Designing a nanobody against an archaeal pyridoxamine 5'-phosphate oxidase domain

A tyrosine on a strand of the target, followed closely by two acidic residues, marks this binding site, which also takes in neighbouring helices. The target is a pyridoxamine 5'-phosphate oxidase N-terminal domain-containing protein from unclassified Candidatus Bathyarchaeota. All structures and binding effects here are computed with a model rather than measured.

Target sequence: MVKMPEELLKMVKEKHIAALATVGPDGVPNVSPKGFTYLDEETLAYVDIYSARTLENIRANPKVAIAIWDSRTVTGFQVKGTASIHGPGDPVYEEIVARYIRAHHPDGRGVPERMFVVTIRAEEVYSLRPADRGKRLA

Starting nanobody: QVQLVESGGGLVQAGGSLRLSCAASGITDIIGVMAWYRQDPGKQRALVARIFLFGNTKYDDSVKGRFTISRDNAKNTVHLQMNSLKPEDTAVYYCNAEALITPDEYWGQGTQVTVSS

Numbering is sequential along each chain and follows no antibody scheme. At the start, the binder's CDR2 loop lies across target Y38 to E41 and reaches the helix carrying E95. CDR3 hydrogen-bonds to target K13, T37 and Y38, while CDR1 touches target R99. Every substitution is made in the binder, and each mutant is compared with the current lead, initially the starting design.

1. What does I101W do in CDR3? Prediction: affinity rises sharply. The isoleucine only grazes target K13, H16 and T37, whereas the tryptophan packs against H16 and the strand residues T37, Y46 and V47. Its broad indole ring probably fills space that the smaller side chain leaves empty. This mutant becomes the current lead.

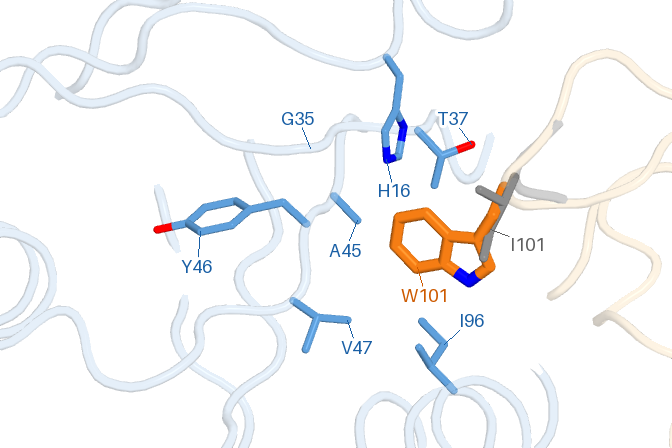
Binder I101W near target H16, T37, Y46 and V47, with the old side chain gray, the new one orange and target residues blue. Here and below, any dashes link polar atoms that lie close in one sampled model; the text goes by what most predictions agree on, which may be fewer bonds.

2. How does F54I in CDR2 fare? Prediction: it is a poorer binder. Phenylalanine spans target L39 and the helix residues V92, E95 and I96, but isoleucine keeps only L39. Binder I30 and L53 also lose contacts with that helix. Hydrophobicity alone seems insufficient without the ring's reach, and F54 stays.

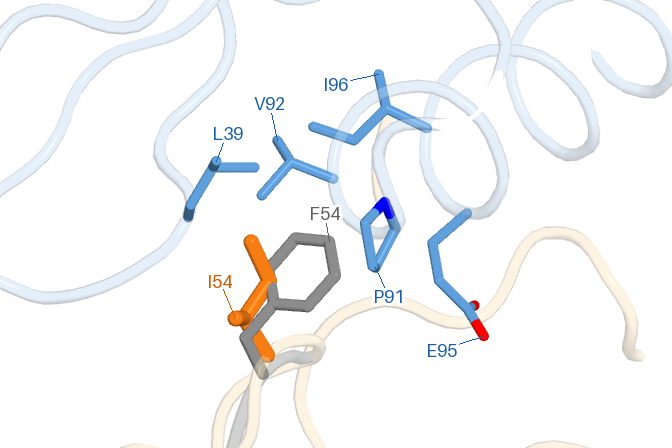
Binder F54I with target L39, V92, E95 and I96.

3. What follows from combining N56G in CDR2 with P103A in CDR3? Prediction: a large loss. In the current lead, N56 hydrogen-bonds to target D40 and P103 rests on target K13. The model cannot place the mutant reliably, so its contacts are unknown. Both substitutions could loosen their loops, but neither can be singled out, and neither is kept.

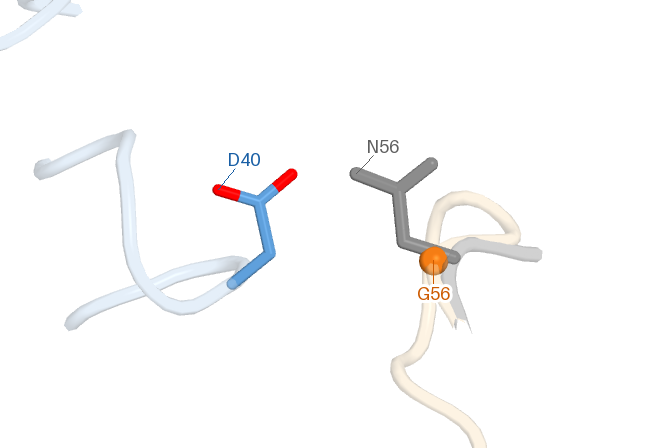
Binder N56G beside target D40, with the mutant laid onto the earlier design's pose.

4. What is the effect of W101S in CDR3? Prediction: it is highly deleterious. Serine makes a backbone hydrogen bond to target H16 but gives up the tryptophan's packing on H16, T37, Y46 and V47. A small polar residue apparently cannot replace that much buried surface, so W101 remains.

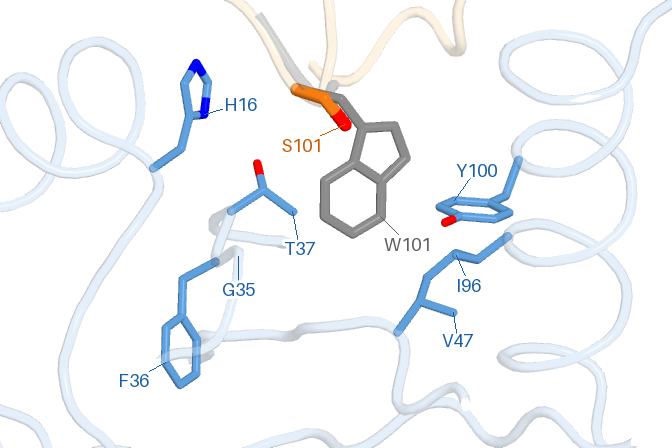
Binder W101S with target H16, F36, T37 and V47.

5. Does T102R in CDR3 change anything? Prediction: it is roughly neutral. Threonine's backbone hydrogen bond to target K13 disappears, and the arginine merely brushes target K13 and A103. Elsewhere, binder I30 moves from target I96 to target R102, and binder R71 comes near the like-charged target R99. Gains and losses may cancel, and the current lead is unchanged.

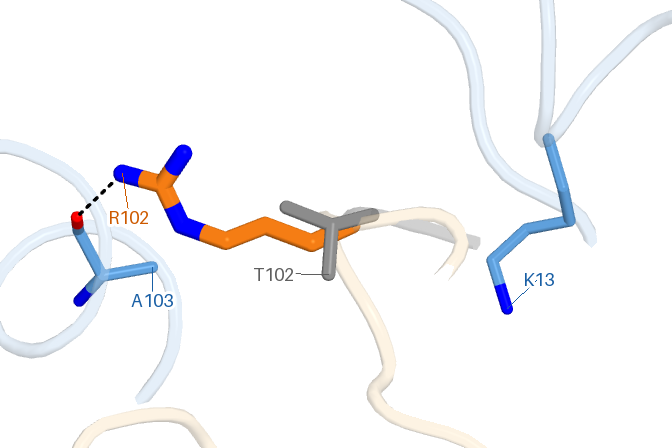
Binder T102R with target K13 and A103.

6. How do K58R in CDR2 and T102G in CDR3 perform together? Prediction: the pair is advantageous. Lysine forms salt bridges with target E6 and E41; arginine keeps the E41 bridge and packs on that residue, although it sits near the positive target K3. Glycine preserves the backbone bond to target K13. CDR1 also shifts, with D29 packing on target R102 and I31 making a backbone bond to target R99. The gain cannot be assigned to either substitution, and both enter the current lead.

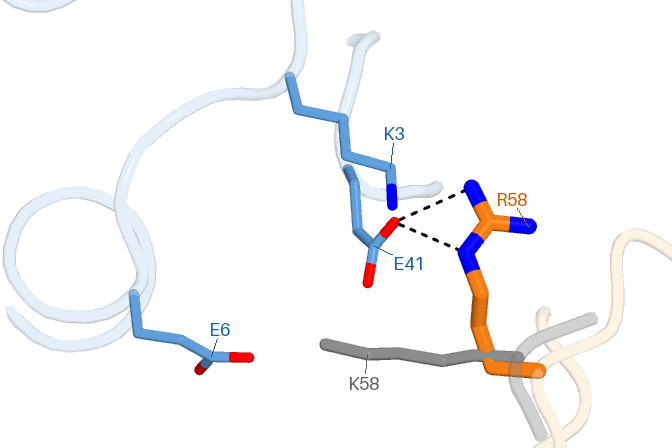
Binder K58R with target K3, E6 and E41.

7. What happens with D29L in CDR1? Prediction: it is tolerated, with affinity about level. Aspartate has a salt bridge to target R102 and a backbone bond to target R99, while leucine finds no stable partner. New contacts, including binder L53 on target I96, may compensate, or an exposed salt bridge may simply be worth little. D29 is retained.

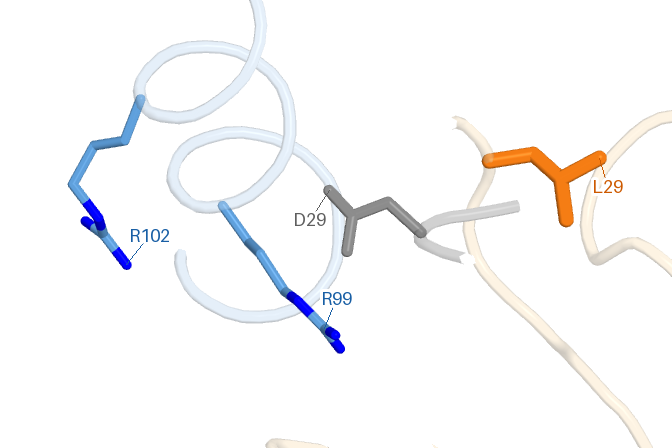
Binder D29L with target R99 and R102.

8. What does F52V do in CDR2? Prediction: affinity falls steeply. The phenylalanine ring lies along target Y38, L39, D40 and E41, and valine reaches only D40. Several CDR1 contacts also go. A flat ring seems to cover this stretch as a short, branched side chain cannot, so F52 stays.

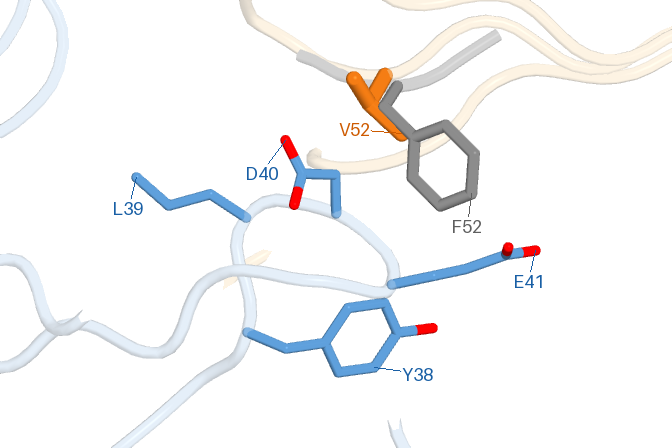
Binder F52V with target Y38, L39, D40 and E41.

9. How does G102Q in CDR3 compare? Prediction: a loss. Both residues make the backbone bond to target K13, so the local contacts do not explain the result. Binder D29 and I30 lose contacts around target R102 and A103, hinting at a shifted pose, although similar losses accompany the neutral D29L. Glycine is kept.

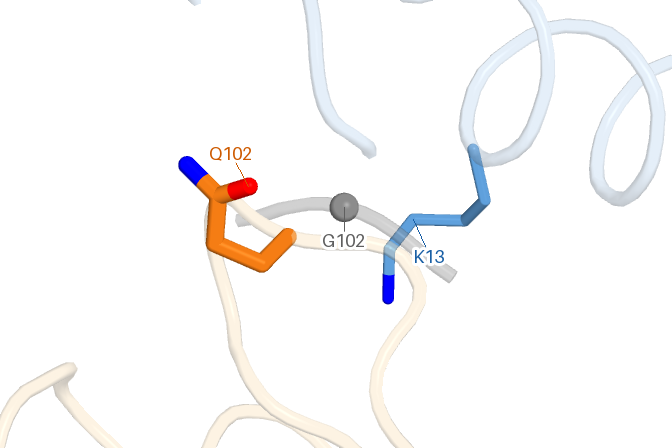
Binder G102Q beside target K13.

10. What comes of L53N in CDR2? Prediction: it is damaging. Leucine packs against target E95 and R99, which asparagine hardly reaches. These charged residues have nonpolar stems, and a hydrophobic neighbour probably suits them better than a small amide does. The current lead keeps L53.

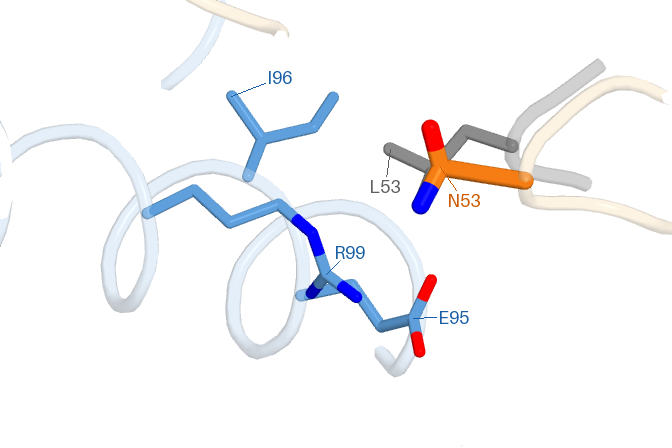
Binder L53N with target E95, I96 and R99.

11. What is the outcome of R58Y in CDR2? Prediction: affinity falls. The substitution removes a positive charge from beside target K3, but also the salt bridge and packing with target E41, and tyrosine makes no lasting contact. Binder R50 picks up a bridge to E41, apparently without making up the difference. R58 remains.

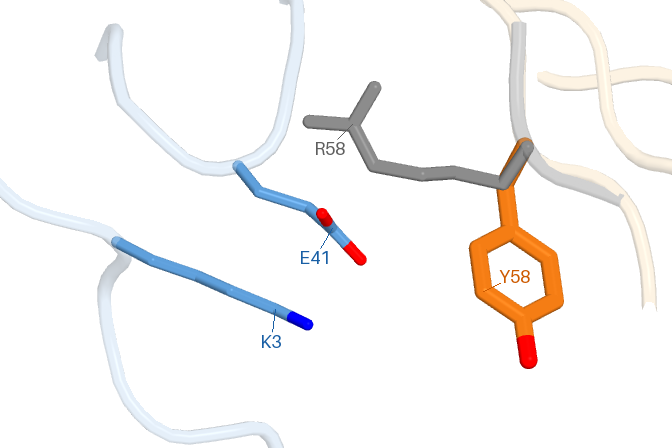
Binder R58Y with target K3 and E41.

12. How does N56K in CDR2 fare? Prediction: it is beneficial. Asparagine offers a hydrogen bond to target D40, whereas lysine packs on D40 and forms salt bridges with both D40 and E42. A long, positive side chain plausibly complements this acidic patch. Some contacts elsewhere are exchanged, with binder W101 gaining a hydrogen bond to the backbone of target I96. This mutant becomes the current lead.

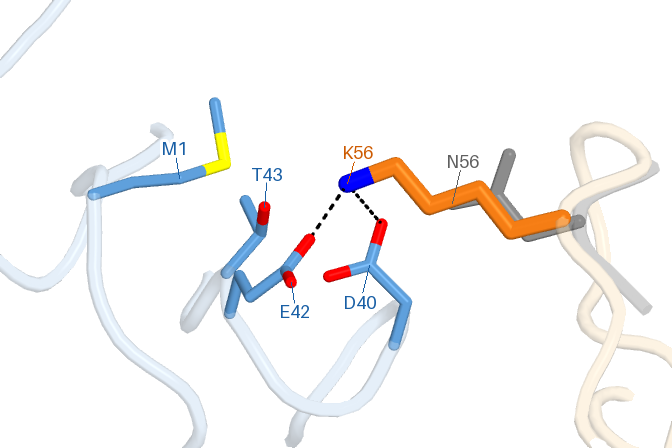
Binder N56K with target M1, D40, E42 and T43.

13. What does W101L do in CDR3? Prediction: it is a poorer binder. Tryptophan now sits between the target's strands (F36, T37, Y46, V47) and its helix (I96, R99, Y100, H104). Leucine touches only T37 and has no ring NH to donate to the I96 backbone. Together with isoleucine and serine, this suggests that the pocket needs a large ring. W101 stays.

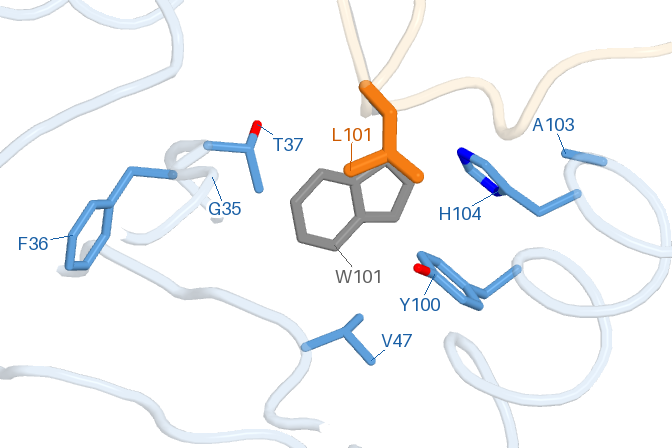
Binder W101L with target F36, T37, V47, Y100 and H104.

14. What is the effect of L100Y in CDR3? Prediction: a large loss. Tyrosine keeps leucine's backbone bond to target T37 and its packing on T37, I96 and R99, so the contacts offer no explanation. Crowding or a poorly satisfied hydroxyl is possible, but unproven. Leucine is retained.

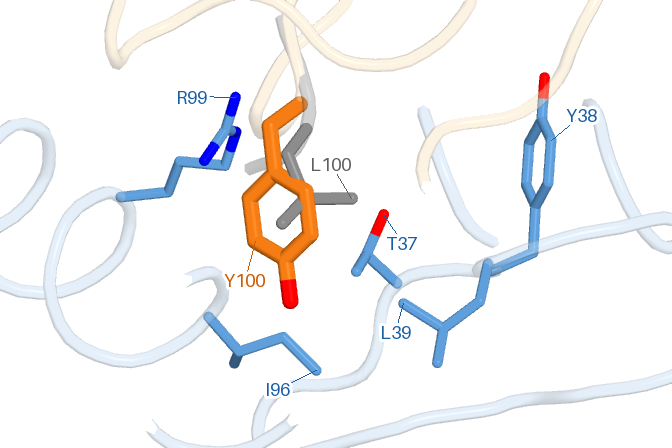
Binder L100Y with target T37, L39, I96 and R99.

15. What follows from pairing F52I in CDR2 with P103A in CDR3? Prediction: the combination is strongly deleterious. Like valine, isoleucine holds only target D40 and abandons Y38, L39 and E41. Alanine packs on target K13, which the proline now just skims. The F52V result makes the missing ring a likely cause, but P103A is never tested alone and may contribute. Neither is carried forward.

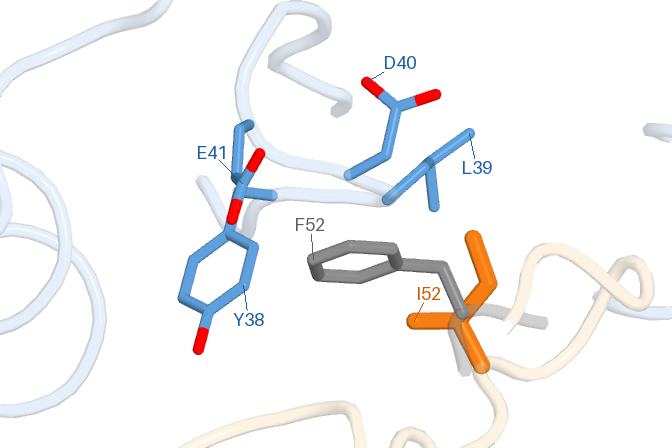
Binder F52I with target Y38, L39, D40 and E41.

16. How does R58F in CDR2 perform? Prediction: affinity falls. Arginine's salt bridge and packing with target E41 vanish, and phenylalanine settles on no target residue. The parallel with tyrosine suggests that this position benefits from positive charge more than from aromatic surface. The current lead stands.

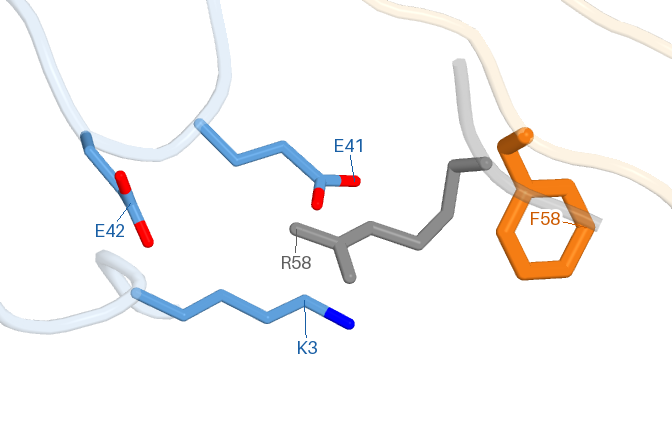
Binder R58F with target K3, E41 and E42.

The best design overall is mutant 12, which carries N56K, K58R, I101W and T102G. It is a far better predicted binder than the starting nanobody, and its interface is modelled with confidence.

Final nanobody: QVQLVESGGGLVQAGGSLRLSCAASGITDIIGVMAWYRQDPGKQRALVARIFLFGKTRYDDSVKGRFTISRDNAKNTVHLQMNSLKPEDTAVYYCNAEALWGPDEYWGQGTQVTVSS

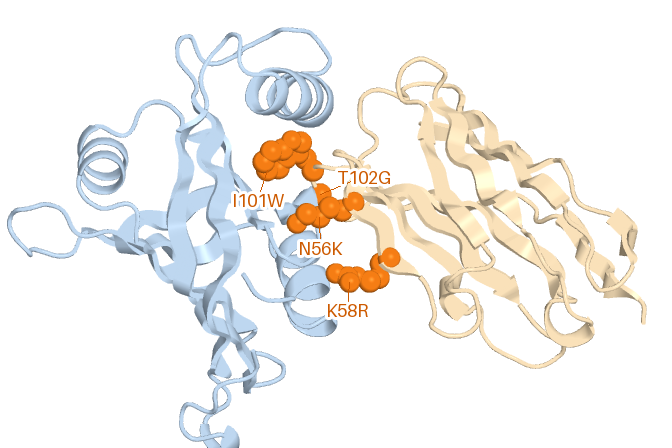
The final complex, with the target pale blue, the binder pale orange and side chains that differ from the start as orange spheres.

What does this target want from a binder? The predictions favor aromatic rings at three binder positions: W101 between the target's strands and helix, F52 along target Y38 to E41, and F54 reaching from target L39 to the helix. Leucine is preferred at binder 53 and 100, against that same helix. The acidic target residues D40, E41 and E42 are best met by positive side chains, here K56 and R58, supported by R50. At binder 102, where the backbone bonds to target K13, glycine is favored over glutamine, while the salt bridge from binder D29 appears dispensable.

The predictions argue against shrinking any of the three rings, putting a small polar residue at binder 53, or placing an aromatic residue at binder 58 or a tyrosine at binder 100. Binder P103 is prudently left as it is, since both mutants that replace it show large predicted losses, although its own share in them is unknown.